Minibinder design against a PIN domain-containing protein

The target was a PIN domain-containing protein from unclassified Candidatus Bathyarchaeota.

Target sequence: MAGRAEAVIDASVVVKWFSEEEGTQSALKLRGEHIDGVMTLMAPDLLLYEVANALRYKPGFNEEKVGMAIGDLMDIQIDLIVPSRELVERSTALAYEYDITVYDSCYLALSEAMGVSLQTSDKRFYDNAKASGRLEHI

Starting binder sequence: MSYLDRLEALIKRLKKKVGKPLTVSLEDYLKAKAAASRVVDKLRAGAEETEEEFERAILENLSPAARAAFVRLAERYLPGERLEEARQ

Here is the predicted structure of the unmutated complex.
């Protein structure tokens, strides 16, 4: 049997799990694939803070709802990769290469280290870094 | 006993002893992934090691965070219904 499919996801995808907007159907499909074991999702540990911050500014969200969403996200059991010197150094290089923030490039650095795609719903991030060949826009 | 039954048994044993941190270093994640792949391959091949022997090797060779990652990665080899059951 072949190995499992793997991907890195960023906050733009995860936010759509909790806030209905354009792209939510595709984002929920990916979540379902993770729950069903078809896809293994991972991310830098920064993900939790980025999702909380993004949800904080969404209409209809408040402290209680953001807290519930973060609890639900953690219950999905995505592996969260802590920073390392190597990952931060590579993230920095990629940030300069593609003219993106380090908060974005850390996801790209992880996908590079794992040899897997990075799933994003952030069009600006995708457009800036698509030459890497690692991003999928959903 | 199928290899899936044996895998479930191993996971159940480990969950009694292993914490559930979601954070893990990349190095430990890769060790956990390699270990999960090796265990599943051995079980498919009809390995004679017992679940206790697999458990001991995991606990001796992986850090606490890597053990948690091993459990998450290994249980994903279970088909849908069994995966849901294992996560509880």
């Amino acid at each position: 049997m072949a190995g499992r499919a793997e991907a890195v996801i960023d906050a733009s995808v995860v936010v759509k799990w909790f806030s209905e907007e354009e792209g939510t159907q595709s984002a929920l499909k990916l979540r379902g694939e993770h729950i069903d074991g078809v896809m293994t999702l991972m991310a830098p540990d920064l993900l939790l803070y980025e999702v909380a911050n993004a949800l904080r500014y969404k209409p209809g969200f408040n402290e209680e709802k953001v807290g519930m969403a973060i609890g639900d996200l953690m219950d999905i059991q995505i592996d969260l990769i802590v920073p390392s010197r190597e990952l931060v150094e590579r993230s920095t290089a990629l940030a300069y290469e593609y003219d993106i923030t380090v908060y974005d490039s850390c996801y790209l650095a992880l996908s590079e280290a794992m040899g897997v795609s990075l799933q994003t719903s952030d069009k600006r991030f995708y457009d800036n870094a698509k030459a890497s060949g690692r991003l999928e826009h959903i | 006993m199928s290899y899936l039954d044996r895998l479930e048994a191993l996971i159940k044993r480990l969950k009694k002893k292993v914490g559930k941190p979601l954070t893990v270093s990349l190095e430990d994640y890769l060790k956990a992934k390699a270990a999960a792949s090796r265990v599943v391959d051995k079980l498919r091949a009809g390995a004679e090691e017992t679940e206790e022997e697999f458990e001991r090797a995991i606990l001796e060779n992986l850090s606490p965070a890597a053990r948690a990652a091993f459990v998450r990665l290994a249980e994903r080899y279970l088909p849908g219904e069994r995966l849901e059951e294992a996560r509880q």

Every structure and binding outcome described here was computed, and none was measured.

Trial 1 introduced p.Leu59Phe in the binder's third helix, and modeling suggested that affinity stayed about the same. Neither leucine nor phenylalanine made steady contact with the target, so the aromatic ring had nothing there to engage. The starting design remained the incumbent.

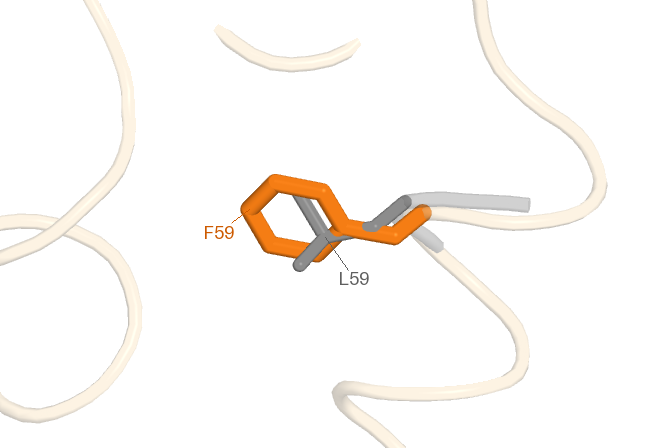
Binder p.Leu59Phe, with the old side chain gray and the new one orange; target residues, blue in close-ups, are too distant to appear. Dashes in these pictures mark polar contacts in a single prediction; the description keeps to bonds found in a majority of the models.

In trial 2, with the binder carrying p.Arg13Lys/p.Thr23Arg, predicted affinity fell. Position 13, in the first helix, stayed clear of the target. In the following loop, Thr23 had packed against target Val82; arginine also reached Leu80 and formed a salt bridge with Asp45. Elsewhere, binder Arg76 traded hydrogen bonds to target His34 and Met39 for interactions with Gln77 and Asp79. The longer side chain may have disturbed the fit, although neither replacement was tested alone. The pair was dropped.

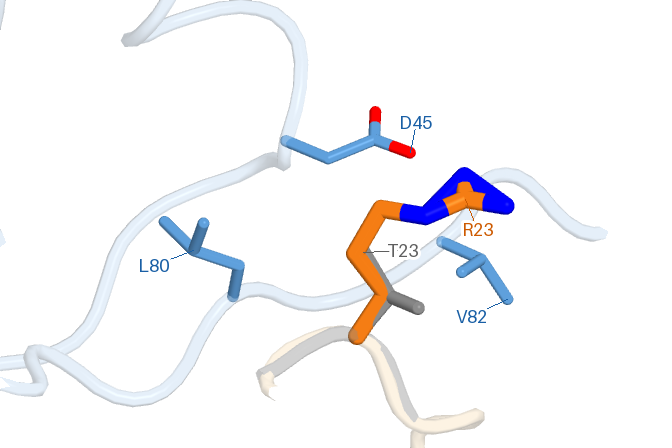
Binder p.Thr23Arg with target Asp45, Leu80 and Val82.

Trial 3, p.Ala57Asp, had essentially no predicted effect on binding. This third-helix position had no steady target contact before or after, which probably made the added negative charge irrelevant. The incumbent stood.

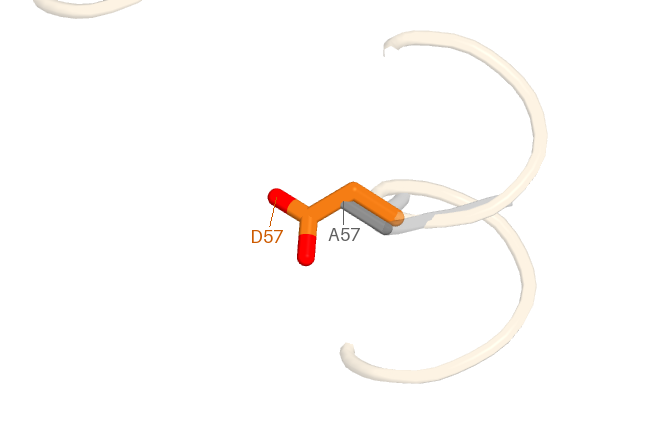
Binder p.Ala57Asp, with no target residue near enough to draw.

The p.Tyr29Asp variant of trial 4 was expected to bind far more weakly than the incumbent. Tyr29, in the second helix, had rested against target Met42, Asp79, Ile81 and Met114; with aspartate, no reliable binding arrangement emerged. A short, negative side chain probably suited neither the largely hydrophobic patch nor the like charge of Asp79. Tyrosine stayed.

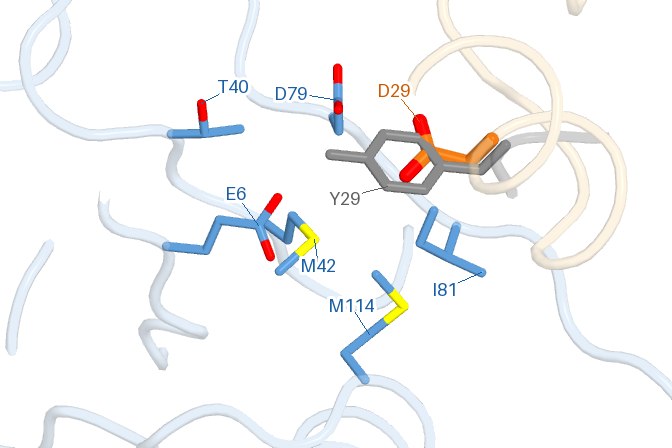
Binder p.Tyr29Asp with target Glu6, Thr40, Met42, Asp79, Ile81 and Met114.

In trial 5, predicted binding after p.Tyr29Ile/p.Arg44Phe was reduced. Ile29 still touched target Asp79, Ile81 and Met114 but missed Met42, while Phe44, in the same helix, lost arginine's contact with target Met1. Binder Leu22 also lost its backbone hydrogen bond to target Leu80. Isoleucine may have covered the hydrophobic patch less fully than tyrosine, though the two effects could not be separated. Neither replacement was kept.

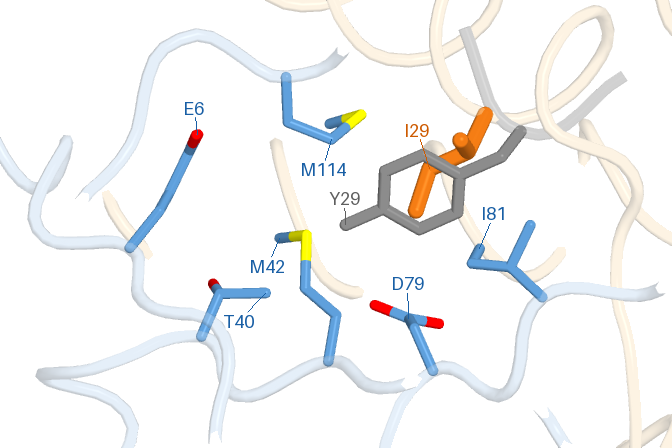
Binder p.Tyr29Ile with target Glu6, Thr40, Met42, Asp79, Ile81 and Met114.

The short version for trial 6, p.Arg44Leu, was a prediction of little change. Leucine also gave up the contact with target Met1, suggesting that it mattered little and that position 29 was the likelier source of the previous loss. The incumbent was retained.

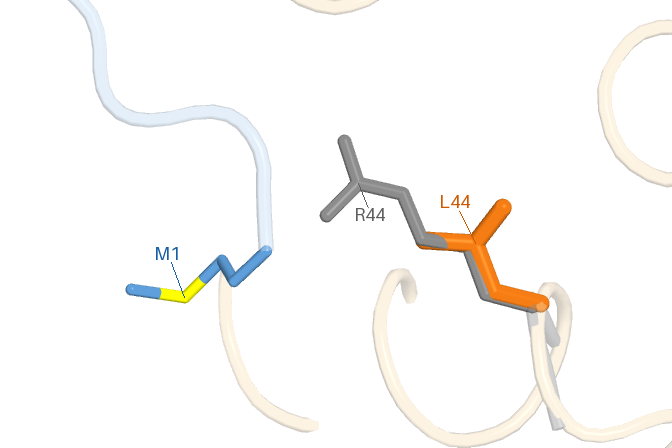
Binder p.Arg44Leu with target Met1.

For trial 7, modeling suggested that upon p.Leu26Tyr/p.Leu30His the binder lost affinity. Both second-helix leucines had packed against target Met114, and Leu26 also against Leu87. Tyr26 exchanged Leu87 for packing and a hydrogen bond to the backbone of Ala113, while both new residues still met Met114. This greasy surface may have preferred less polar partners. The pair was discarded.

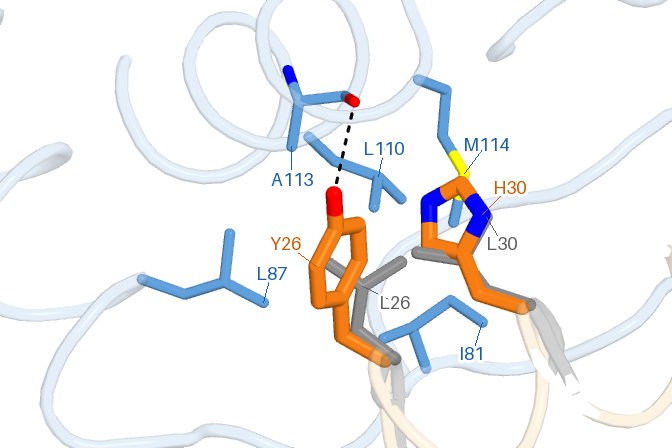
Binder p.Leu26Tyr/p.Leu30His with target Ile81, Leu87, Leu110, Ala113 and Met114.

When the binder carried p.Thr23Tyr in trial 8, its computed affinity fell sharply. Tyrosine kept threonine's contact with target Val82 and added Asp45, Leu48 and Leu80. Binder residues 22 and 24 formed backbone hydrogen bonds with the target strand around Leu80, so a bulky ring between them may have strained that pairing despite touching more surface. Threonine stayed.

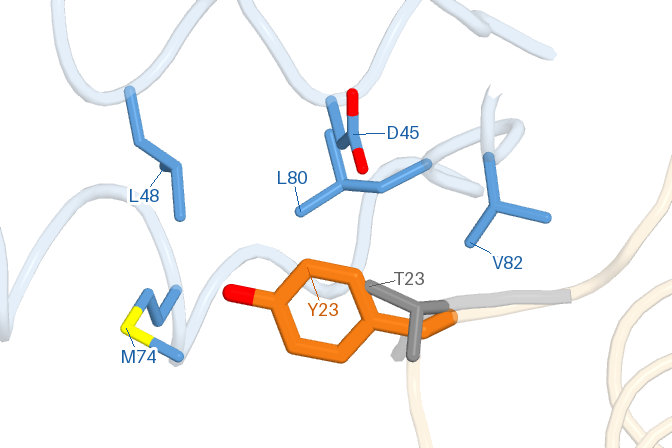
Binder p.Thr23Tyr with target Asp45, Leu48, Met74, Leu80 and Val82.

Trial 9, p.Thr23Ile, was predicted to be strongly unfavorable and was rejected. Isoleucine contacted target Leu80 instead of Val82. It branches like threonine but is larger and lacks the hydroxyl. Together with the arginine and tyrosine variants, this suggested a preference for a small polar residue, though the contacts did not explain the size of the loss.

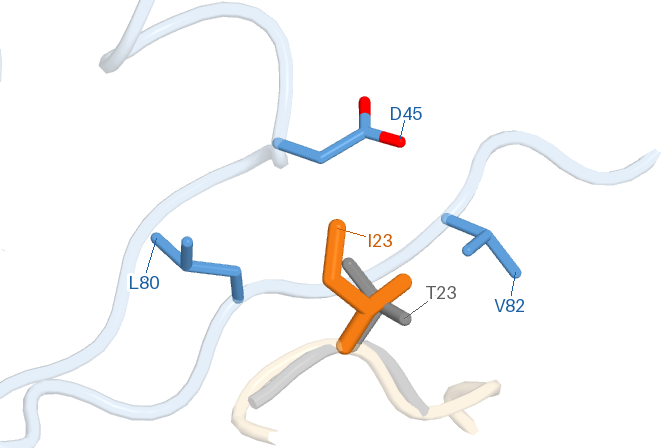
Binder p.Thr23Ile with target Asp45, Leu80 and Val82.

Compared with the incumbent, the p.Leu22Tyr/p.Arg87Glu variant of trial 10 was expected to bind more weakly. Loop residue Leu22 had packed against target Met74, Gln77 and Leu80 and paired with the Leu80 backbone; tyrosine retained only Met74. In the fourth helix, Arg87 had hydrogen-bonded to the backbone of target His34 and Ile35, whereas glutamate, unable to donate such bonds, made no steady contact. Either loss could have been responsible, and both replacements were dropped.

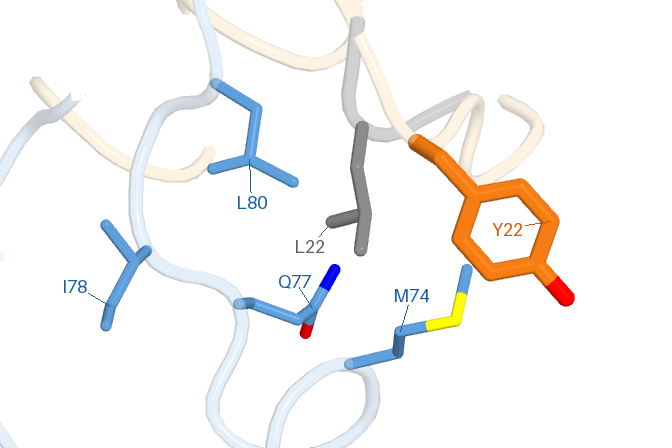
Binder p.Leu22Tyr with target Met74, Gln77, Ile78 and Leu80.

In trial 11, modeled binding after p.Arg72Lys was roughly unchanged. Lysine preserved this fourth-helix position's salt bridge to target Asp79 and its packing against Gln77. The binder shifted, and its Leu22 lost the backbone bond to target Leu80, but keeping the positive charge apparently sufficed. The incumbent stood.

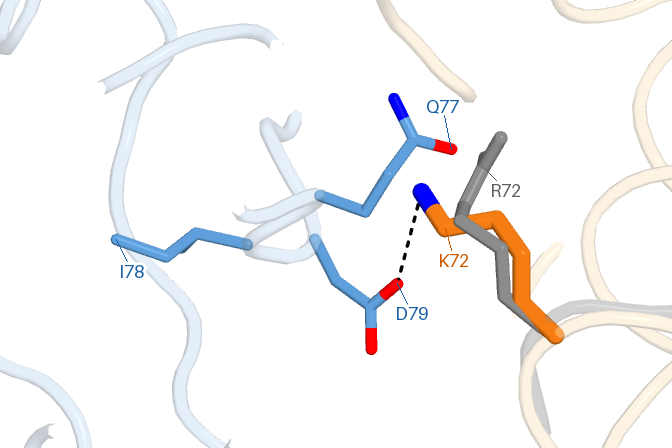
Binder p.Arg72Lys with target Gln77, Ile78 and Asp79.

For p.Arg72Thr in trial 12, the prediction in short was much worse binding. Threonine only grazed target Asp79 and formed no salt bridge. Binder Leu22 and Lys33 lost the same contacts as in the lysine variant, so the missing charge and reach were the likelier cause. Arginine stayed.

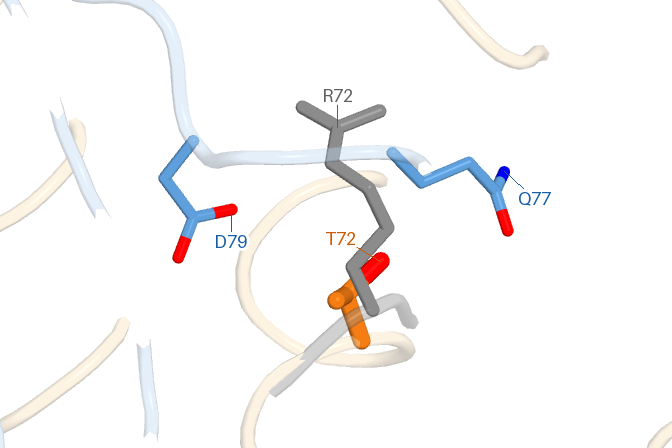
Binder p.Arg72Thr with target Gln77 and Asp79.

In trial 13, modeling suggested that with p.Leu30Trp/p.Tyr77Trp the binder retained about the same affinity. Trp30 met target Met114 as leucine had. In the fourth helix, Tyr77 had only brushed target Arg4, whereas tryptophan lay against both Met1 and Arg4. Binder Glu81 gained a salt bridge to target Arg4, while binder Arg76 lost bonds to the backbone of target His34 and Met39. Gains and losses may have canceled, and the pair was not adopted.

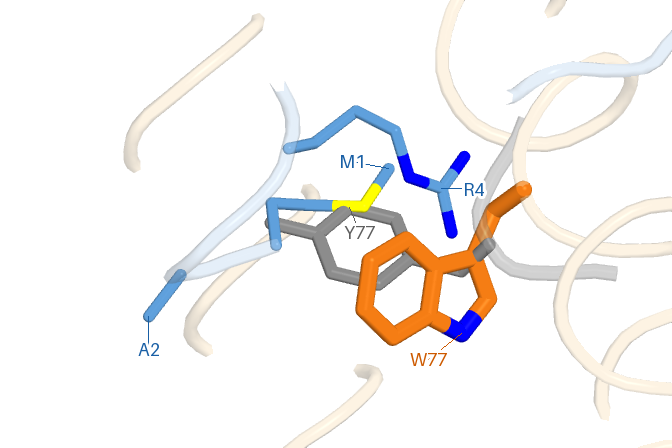
Binder p.Tyr77Trp with target Met1, Ala2 and Arg4.

With p.Arg76Phe in trial 14, the binder's predicted affinity dropped steeply. The fourth-helix arginine had hydrogen-bonded to target His34, Met39 and Thr40. Phenylalanine kept the backbone's bond to target Arg4 and packed against Arg4, His34 and Gly37, but its ring could make none of those side-chain bonds. A bulky nonpolar group probably fitted this polar site poorly. The incumbent was kept.

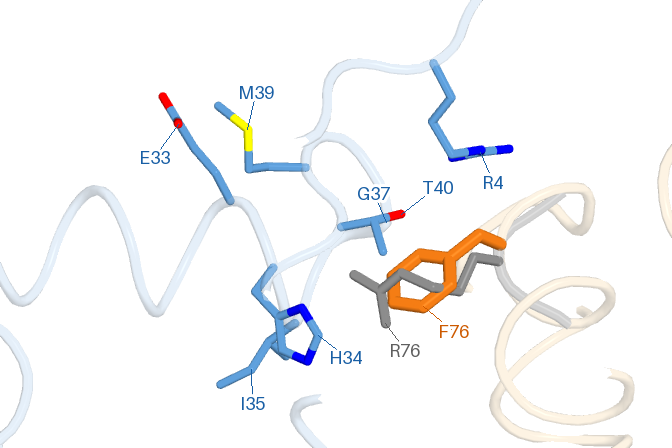
Binder p.Arg76Phe with target Arg4, Glu33, His34, Ile35, Gly37, Met39 and Thr40.

Trial 15, p.Leu73Gln/p.Arg76Thr, came out about neutral in the predictions and was not carried forward. Gln73, like the fourth-helix leucine before it, hardly reached the target. Thr76 lost arginine's hydrogen bonds and only skimmed target Arg4, Gly37 and Thr40. Unless glutamine or new contacts in the binder's loop compensated, those bonds were dispensable, and phenylalanine's problem had more likely been its nonpolar bulk.

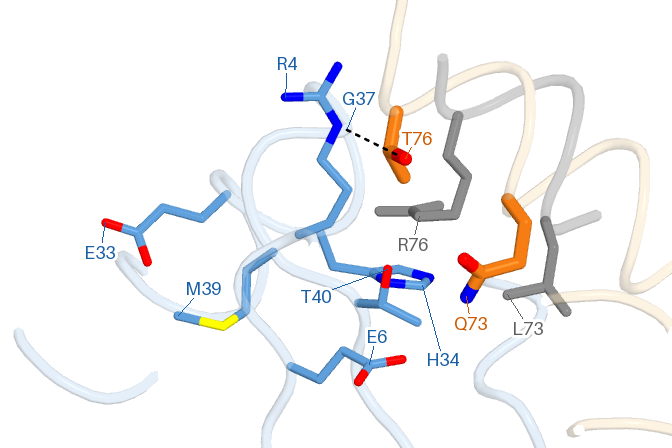
Binder p.Leu73Gln/p.Arg76Thr with target Arg4, Glu6, Glu33, His34, Gly37, Met39 and Thr40.

The p.Pro21Glu/p.Glu75Ala variant of trial 16 was expected to bind more tightly than the incumbent, and took its place. Loop position 21 had no steady target contact either way, and alanine removed a faint contact between fourth-helix Glu75 and target Gln77. Binder Arg87 gained packing and a hydrogen bond with that glutamine, while binder Arg76 lost its backbone bond to target Arg4. The benefit seemed indirect and could not be assigned to either replacement.

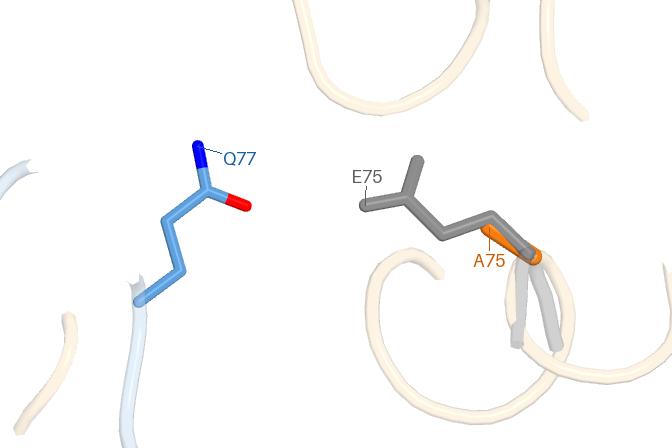
Binder p.Glu75Ala with target Gln77.

In trial 17, predicted binding after p.Pro79Arg was improved. The fourth-helix proline had made no steady target contact. Arginine packed against target Asp36, formed a salt bridge with it and hydrogen-bonded to the Ile35 backbone. Binder Ala36 and Val40 also reached target Met1, and binder Arg76 rearranged its contacts. Pairing with a negative charge probably helped, as might removing a proline from a helix. This design became the incumbent.

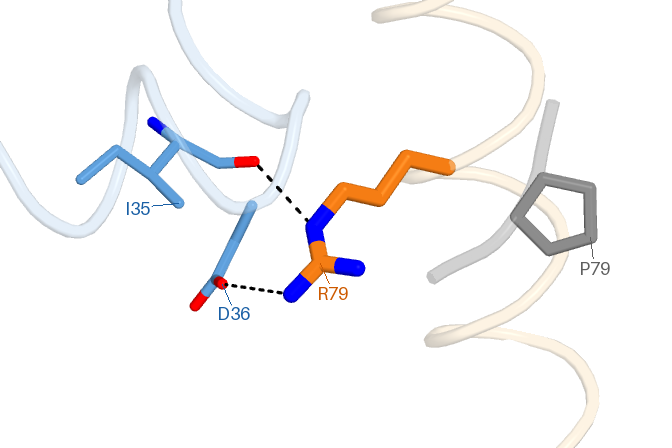
Binder p.Pro79Arg with target Ile35 and Asp36.

In brief, p.Val40Ile in trial 18 was predicted to make little difference. Both residues packed against target Met1 from the second helix, so the extra carbon apparently added nothing useful. Valine stayed.

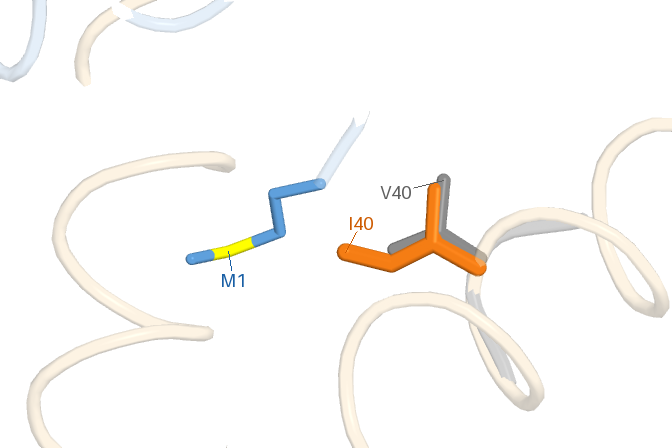
Binder p.Val40Ile with target Met1.

For trial 19, modeling suggested that upon p.Leu22Ala/p.Arg76Lys the binder lost affinity. Ala22 gave up leucine's packing and the backbone bond to target Leu80, only grazing Met74, Ile78 and Leu80. Lys76 hydrogen-bonded to target His34 but lacked the incumbent arginine's bonds to Thr40 and Gln77 and its salt bridge to Asp79. Binder Arg79 also lost its salt bridge to target Asp36. Lost hydrophobic packing and lost charge pairs could both have contributed, and the replacements were discarded.

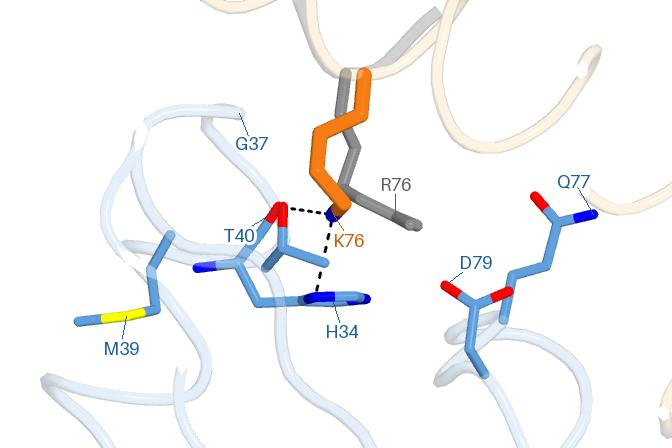
Binder p.Arg76Lys with target His34, Gly37, Met39, Thr40, Gln77 and Asp79.

The best design overall came from trial 17 and carried p.Pro21Glu/p.Glu75Ala/p.Pro79Arg. It was predicted to bind far better than the starting design, with a confidently modeled interface.

Final binder sequence: MSYLDRLEALIKRLKKKVGKELTVSLEDYLKAKAAASRVVDKLRAGAEETEEEFERAILENLSPAARAAFVRLAARYLRGERLEEARQ

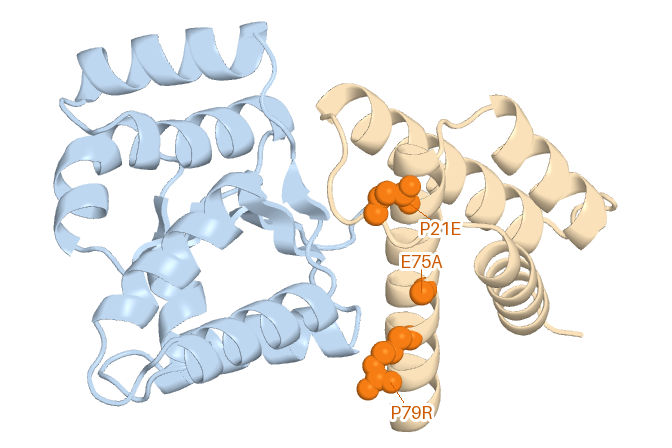
The whole final complex, with the target pale blue, the binder pale orange and side chains that differ from the start as orange spheres.

The predictions favored a binder whose loop paired its backbone with target Leu80 and Val82, with leucine at position 22 against target Met74 and Leu80, and the small, polar threonine at 23. In the second helix, they favored Tyr29 over target Met42, Ile81 and Met114, flanked by hydrophobic residues at 26 and 30. In the fourth helix, they favored long, positive side chains facing the target's aspartates: arginine or lysine at 72 for Asp79, and arginine at 79 for Asp36. Binder position 76 suited arginine, though threonine was tolerated alongside Gln73. Binder Glu21 and Ala75 were supported only as a pair.

The predictions argued against larger residues at binder position 23, a negative charge at 29, a short neutral residue at 72 and phenylalanine at 76. Replacements in the third helix or at positions facing target Met1 offered no predicted gain, and touching more of the target was not in itself enough.